# Nanobody design against an Acinetobacter DUF2218 domain-containing protein

Target sequence: MSHTSQLIIETDNAEIIVKKLVNHWRHKMEITQQDNVSTIPFSETAHATLEFQATQLIATLHTEQAEDLDRLQNVVLVHLNRMAKQEFADNWQKVTA

Starting nanobody: EVQLVESGGGLVQPGGSLRLSCAASGRTRSLKEMAWFRQAPGQEREFVAGINLVLDLTLYADSVRGRFTNSRDNSKNTLYLQMNSLRAEDTAVYYCAAARRMVVGSVIKESSLDYWGQGTLVTVSS

A model of the two together, with the target as the first chain:
């Protein structure tokens, strides 16, 4: 069973924030980028995508284990906060089939 | 190749504190996880605390949660274990361990660690 959640952040700095986070992780993981979407492969069973737009940063998190979803939600948010030097709201929303 | 050297063990009274250090050297940039394990006499080695170096995620065994704190000094490639409110049951040889691979959401098994230190003895006794 797969588990998906999404975090939408209102920011004019989405591209800069994503660039910083990708640079932070790219020597630790093989990050793939296509257009304005970066894919962060935490494991074979868990990954995130980071999409930047003009006024939004959209993070999507996909896991096979429910326990990993909650943990990785916190990981992604904490790192986005660190890259942006601000504290975004924890508004993760589960995406159900 | 990675070498791990623990230090900071010793004799302490119940309720006391110690800080263990694990100095990592060699090809440390390849490390994805570091952990503390401990082994009391006659017991199997057990997980104490861990840190995912890629995700900055820390884990603690239930028996030490709230009393032990992992931290690190990236400039010195050193992992610290601050141990507070020590109990006689915490008496053990403490080992630092590290791995080149991470597994998110899994239990950290002793067999998944690639490198081990020699251990440092902590004795909690009146």
């Amino acid at each position: 069973m797969s588990h998906t959640s999404q975090l939408i952040i209102e920011t004019d700095n989405a591209e800069i924030i994503v660039k910083k986070l990708v640079n932070h992780w790219r020597h630790k993981m093989e990050i793939t980028q296509q257009d304005n979407v970066s894919t962060i492969p935490f494991s074979e069973t868990a990954h995130a995508t980071l999409e930047f737009q003009a006024t939004q940063l959209i993070a999507t998190l996909h896991t096979e284990q429910a326990e990993d979803l909650d943990r990785l939600q916190n990981v992604v948010l904490v790192h986005l906060n660190r890259m942006a030097k601000q504290e975004f709201a924890d508004n993760w929303q589960k995406v159900t089939a | 190749e990675v070498q791990l050297v623990e230090s900071g063990g010793g004799l302490v009274q119940p309720g006391g504190s110690l800080r263990l250090s694990c100095a990592a050297s060699g090809r440390t940039r390849s490390l994805k996880e570091m952990a503390w394990f401990r082994q009391a006499p006659g017991q199997e080695r057990e997980f104490v605390a861990g840190i995912n170096l890629v995700l900055d995620l820390t884990l603690y065994a239930d028996s030490v949660r709230g009393r032990f704190t992992n931290s690190r000094d990236n400039s010195k490639n050193t992992l610290y274990l601050q141990m507070n409110s020590l109990r006689a049951e915490d008496t053990a040889v403490y080992y630092c361990a590290a791995a080149r691979r991470m597994v998110v959401g899994s239990v950290i098994k002793e067999s998944s660690l690639d490198y081990w230190g020699q251990g440092t003895l902590v004795t909690v006794s009146s």

The site combines helical target residues, including W25, K28, D68, R71, L72, V75 and R82, with M29 in a loop and F42 in a strand. Numbering runs sequentially along each chain, without an antibody numbering scheme.

Initially, binder K32 in CDR1 lies against target K28. In CDR2, V54 forms a backbone hydrogen bond with target W25, L55 rests on target F42 and V75, and D56 pairs with target R82. In CDR3, M102 meets target M29 and F42, while V104 meets target F42, D68 and L72.

All structures and effects on binding here come from computation, not experiment. Each trial changes the working design, the best nanobody so far, and is compared with it.

## Trial 1: R29D+K32M+D56E

R29D+K32M+D56E is predicted to improve binding and becomes the working design. In CDR1, D29 makes a backbone hydrogen bond with target K28, where R29 had no stable contact. M32 lies against that lysine as K32 did, and the longer E56 preserves the salt bridge to target R82. Removing positive charge near K28 plausibly helps, though the contributions cannot be separated.

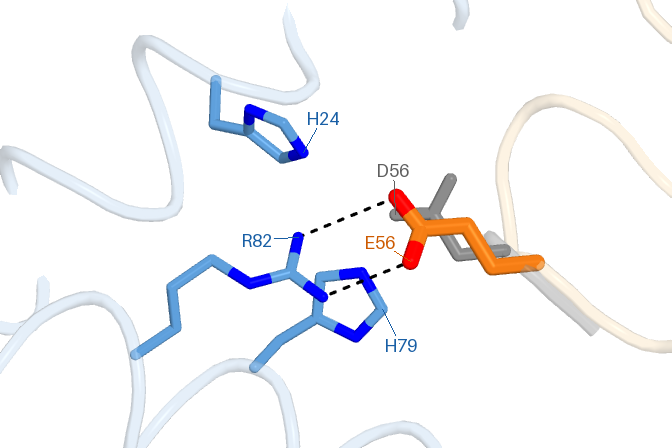
D56E near target H24, H79 and R82, with the old side chain gray, the new one orange and target residues blue. These views use one predicted model apiece and draw its polar contacts as dashes; a bond that most other predictions lack is treated as absent in the text.

## Trial 2: T58I+M102F

T58I+M102F leaves predicted affinity about the same and is not kept. Binder position 58 makes no lasting target contact as either residue. F102 retains methionine's contact with target M29 but loses the one with F42, so the ring adds no evident packing here.

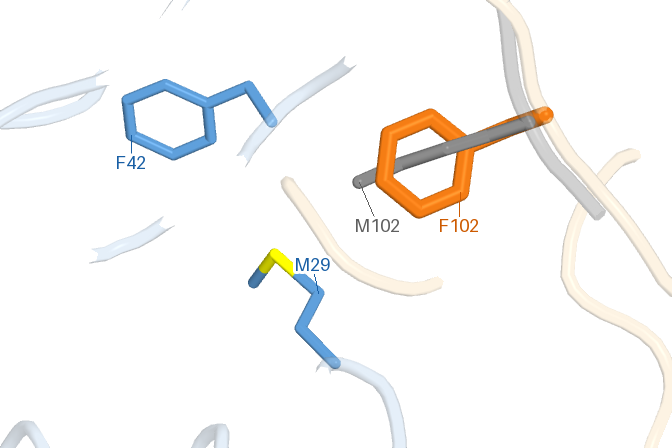
M102F beside target M29 and F42.

## Trial 3: E56D+L57E

E56D+L57E is predicted to bind much more weakly and is dropped. In the working design, E56 pairs with target R82 and L57 rests against target R71 and V75. The variant cannot be placed reliably, so its contacts are unknown. Aspartate already formed the salt bridge in the starting design, which casts more suspicion on L57E, a change that puts charge beside the nonpolar V75.

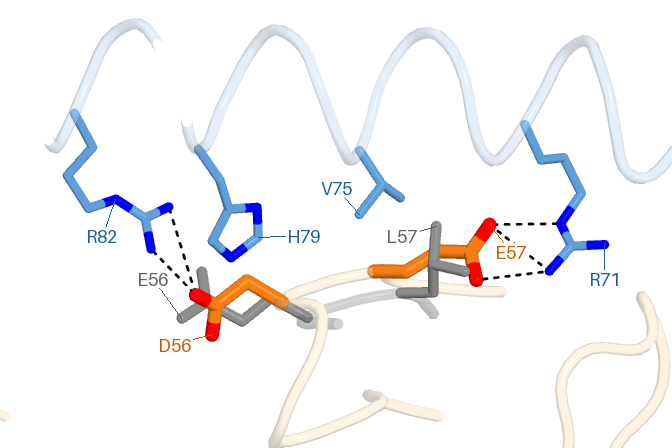
L57E and E56D with target R71, V75, H79 and R82.

## Trial 4: L55W+G105W

L55W+G105W gives a large predicted loss and is discarded. Binder L55 sits among target W25, F42 and V75, while G105 only grazes target D68 and R71. The modelled binding position becomes uncertain. Either tryptophan could be too bulky, and replacing glycine may also restrict the CDR3 backbone.

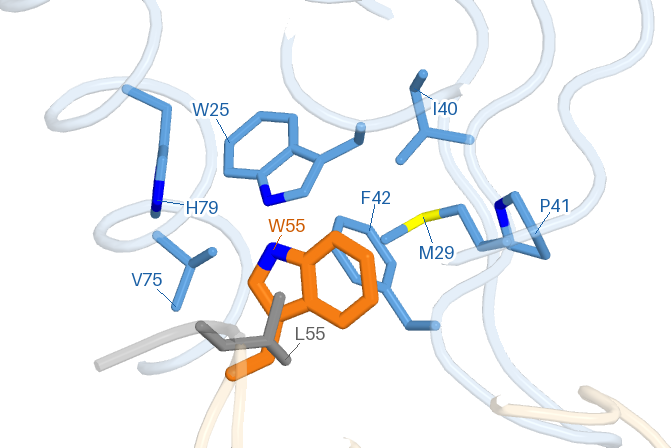
L55W among target residues including W25, M29, F42 and V75.

## Trial 5: L31Q+G105Y+S106V

With L31Q+G105Y+S106V, predicted affinity decreases sharply, and the working design stands. Beforehand, binder L31 has a backbone hydrogen bond with target K28, G105 skims target D68 and R71, and S106 skims target E67 and R71. No dependable complex emerges afterward. Crowding by a large ring at 105 is again possible, but the other changes could also be responsible.

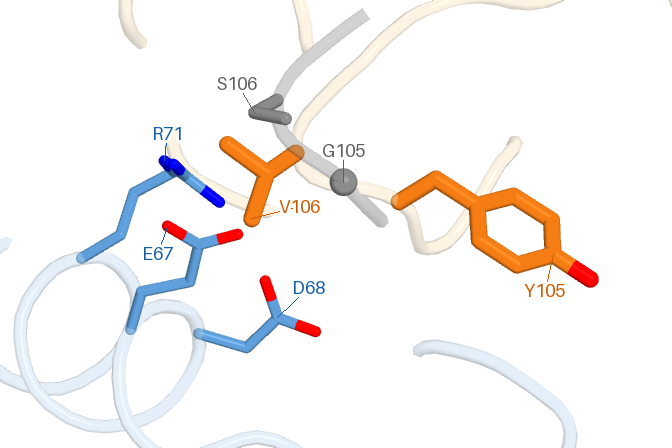
S106V and G105Y, laid onto the earlier design's pose, near target E67, D68 and R71.

## Trial 6: M102F+G105E

M102F+G105E is expected to reduce affinity and is not adopted. It replaces the binder methionine touching target M29 and F42 and the glycine near target D68 and R71, leaving the new contacts unresolved. Because M102F was tolerated in trial 2, G105E is the likelier cause, perhaps through repulsion from D68 or lost backbone freedom.

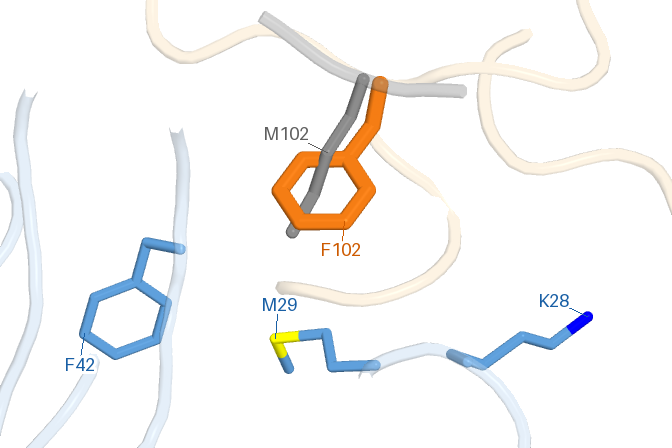
M102F with target K28, M29 and F42.

## Trial 7: V103T+S106G

V103T+S106G is predicted to bind more tightly and becomes the working design. Neither valine nor threonine at binder position 103 holds a target contact. S106 brushed target E67 and R71, whereas G106 brushes only R71. Between the changed positions, binder V104 gains a backbone hydrogen bond with R71. Glycine's flexibility may let CDR3 settle into this arrangement, although T103 could contribute too.

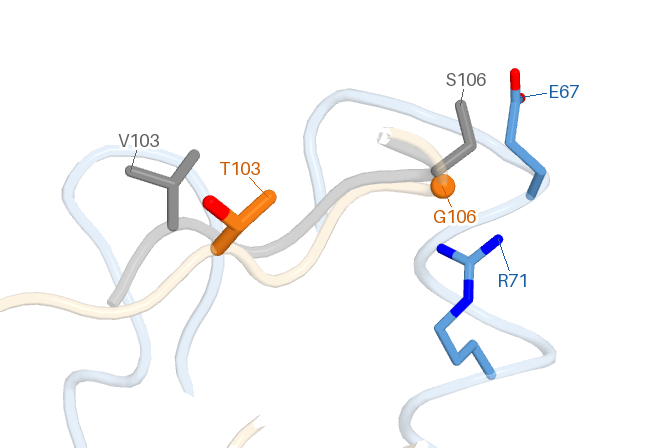
S106G and V103T near target E67 and R71.

## Trial 8: L55F+L57F+G106L

L55F+L57F+G106L has essentially no predicted effect on binding and is set aside. Binder F55 keeps leucine's contacts with target W25, F42 and V75 and adds M29. F57 extends from target R71 to V75, and L106 reaches target D68 and L72.

However, binder M102 loses target M29 and F42, and V104 loses its hydrogen bond with R71. The new packing in one part of the interface appears to be offset by losses in another.

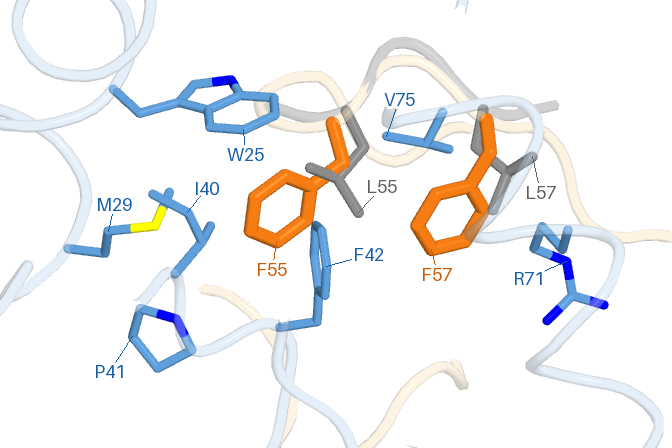
L55F and L57F against target residues including W25, M29, F42, R71 and V75.

## Trial 9: D29T+L31F+L57P

D29T+L31F+L57P is predicted to impair binding severely and is dropped. In the working design, D29 has a backbone hydrogen bond with target K28, L31 lightly touches that lysine, and L57 leans on target R71. How the variant sits is unclear. Proline may distort CDR2, while D29T removes a negative charge near K28.

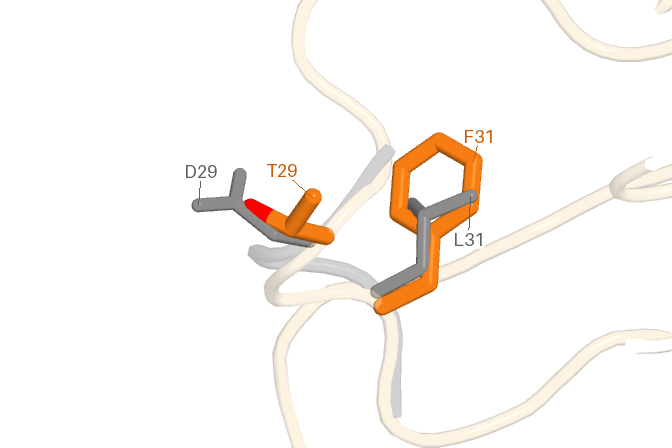
D29T and L31F laid onto the earlier design's pose, with no target residue close enough to be drawn.

## Trial 10: L55W+L57W+V104I

L55W+L57W+V104I brings a steep predicted loss and is not kept. It enlarges binder L55, which meets target W25, F42 and V75; L57, which meets target R71; and V104, which touches target F42 and hydrogen-bonds with R71. The model finds no convincing fit. Phenylalanines at 55 and 57 were tolerated, so tryptophans may exceed the available room, though I104 could also interfere.

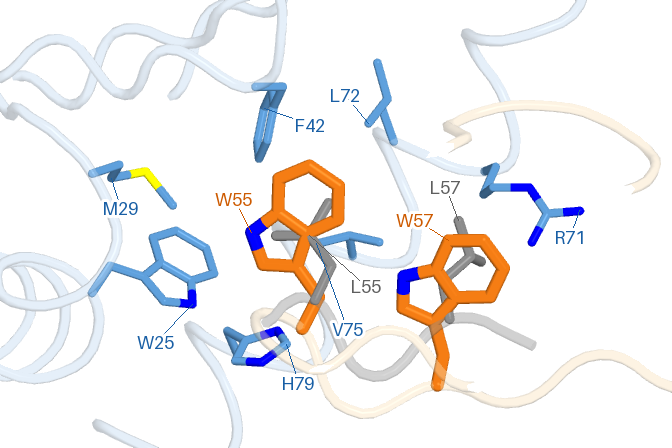
L55W and L57W with target residues including W25, F42, R71 and V75.

## Trial 11: L55T+L57I

L55T+L57I is expected to reduce affinity greatly, so the working design stays. The original leucines cover target W25, F42, V75 and R71, but their replacements yield no trustworthy arrangement. Threonine is shorter and more polar, probably a poor match for the nonpolar pocket around binder position 55. Both new residues also branch close to the backbone, which may alter the shape of CDR2.

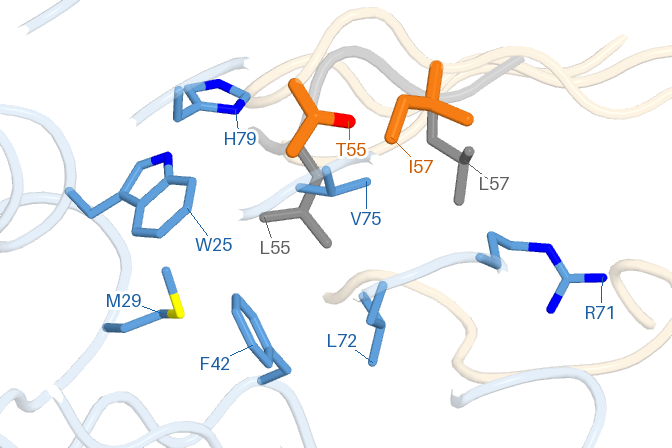
L55T and L57I, laid onto the earlier design's pose, near target W25, F42, R71 and V75.

## Trial 12: V54W+E56W+L57Y

For V54W+E56W+L57Y, predicted affinity decreases steeply, and the changes are discarded. Binder V54 normally touches target K28 and forms a backbone hydrogen bond with W25, E56 pairs with target R82, and L57 meets target R71. The variant's placement is unreliable. Tryptophan cannot make the salt bridge, and so many large rings may overcrowd CDR2.

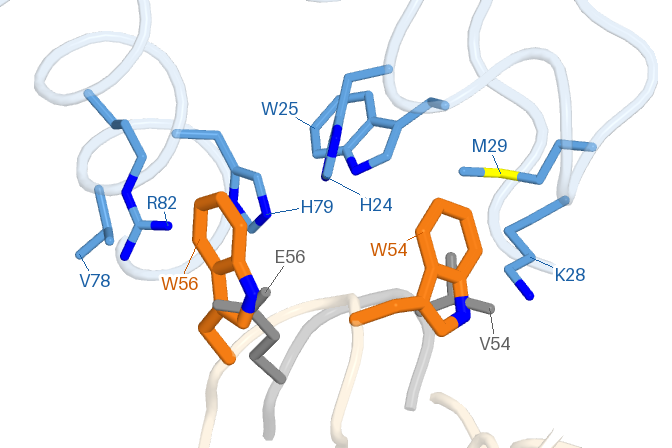
V54W and E56W near target residues including W25, K28, H79 and R82.

## Trial 13: V54F+E56T

V54F+E56T is predicted to bind far more weakly and is also dropped. Binder V54's contacts with target W25 and K28 and E56's salt bridge to target R82 give way to an uncertain interface. As in trial 12, a ring at 54 accompanies loss of the acid at 56. Crowding, missing charge pairing or both could explain the result.

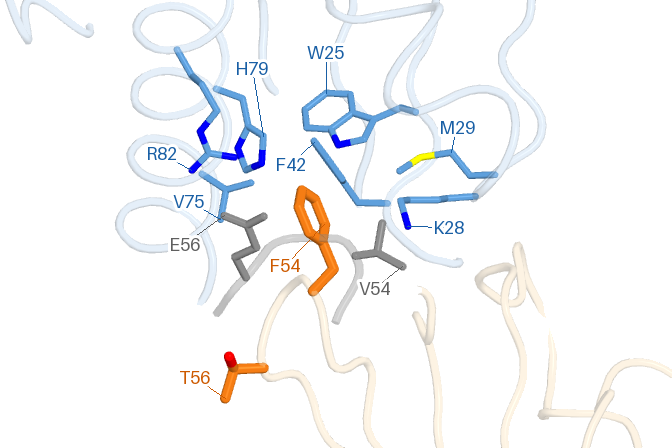
V54F and E56T with target residues including W25, K28, H79 and R82.

## Trial 14: E33M+M102F

E33M+M102F gives a large predicted gain and becomes the working design. Binder F102 meets both target M29 and F42, as methionine did, and a ring suits this sulfur-containing and aromatic surface. Position 33 has no persistent target contact before or after, and binder D29 loses its hydrogen bond with target K28.

These contacts do not explain the size of the gain. M102F brought no predicted benefit in trials 2 and 6, so M33 or the intervening CDR3 changes may matter, perhaps by shaping the loops.

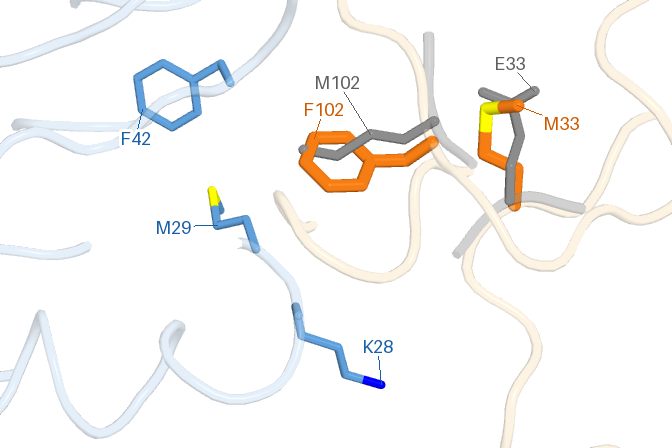
M102F and E33M with target K28, M29 and F42.

## Trial 15: L31I+G105S

L31I+G105S leaves predicted binding essentially unchanged and is not carried forward. Binder position 31 stays out of regular contact, and S105 grazes target D68 and R71 as glycine did. Binder V104 gains target A46 and D68 but loses S43, while L55 loses target W25. A small side chain at 105 thus seems acceptable, with contacts shifting nearby.

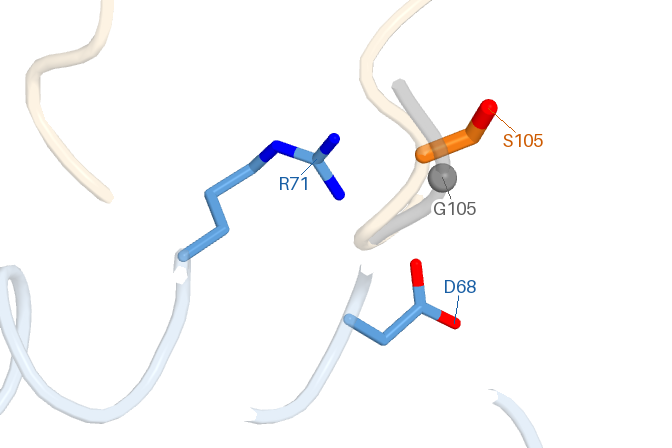
G105S beside target D68 and R71.

## Trial 16: L55V+G105S+G106L

L55V+G105S+G106L is predicted to impair binding heavily and is dropped. It shortens the binder leucine lying among target W25, F42 and V75 and replaces the glycines near target D68 and R71. No reliable placement results. G105S and G106L were each tolerated in other combinations, suggesting that valine underfills the pocket, although losing both glycines together could also strain CDR3.

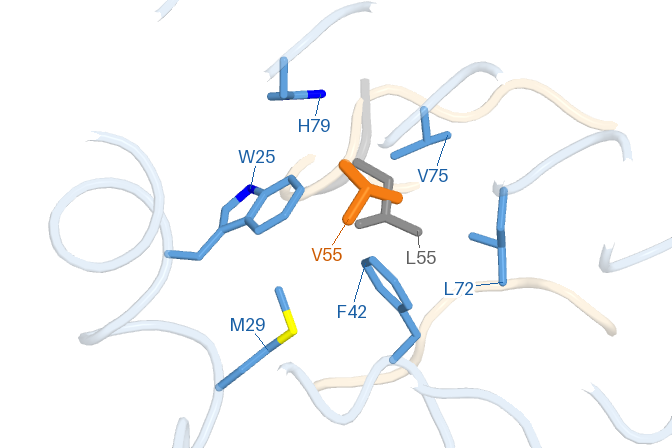
L55V among target residues including W25, F42, L72 and V75.

## The final design

The best design overall comes from trial 14 and carries R29D+K32M+E33M+D56E+M102F+V103T+S106G. It is predicted to bind much more tightly than the starting nanobody, with a confidently modelled interface.

Final sequence: EVQLVESGGGLVQPGGSLRLSCAASGRTDSLMMMAWFRQAPGQEREFVAGINLVLELTLYADSVRGRFTNSRDNSKNTLYLQMNSLRAEDTAVYYCAAARRFTVGGVIKESSLDYWGQGTLVTVSS

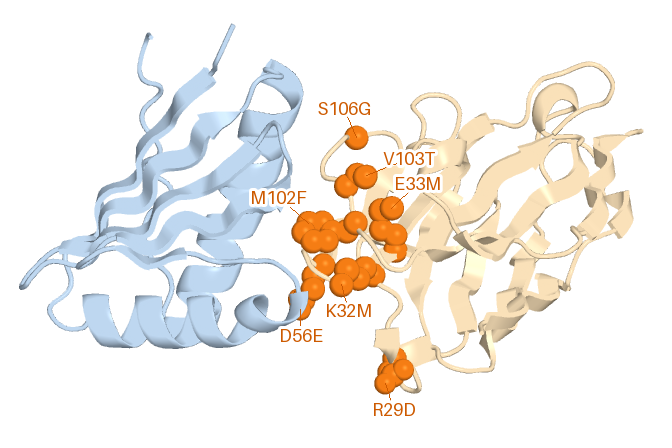
The whole final complex, with the target pale blue, the binder pale orange and side chains that differ from the start as orange spheres.

## What this target wants from a binder

The predictions favor nonpolar coverage of target W25, M29, F42, L72 and V75. Binder L55 lies against W25, F42 and V75, F102 against M29 and F42, and V104 against F42, S43 and L72. L57 covers target R71 and V75. Leucine suits 55 and 57, with phenylalanine tolerated, while F102 is favored in the company of M33, T103 and G106.

Around this core, the predictions favor an acid at binder 56 for target R82, an uncharged M32 against target K28, and a compact V54 with its backbone hydrogen bond to target W25. Glycine or serine at 105 and glycine at 106 are compatible with the hydrogen bond between binder V104 and target R71.

The predictions argue against aromatics at 54, tryptophan or short branched residues at 55, loss of the acid at 56, glutamate, proline or rings larger than phenylalanine's at 57, and bulky or acidic residues at 105. Every trial combines changes, so these preferences for individual positions remain inferences.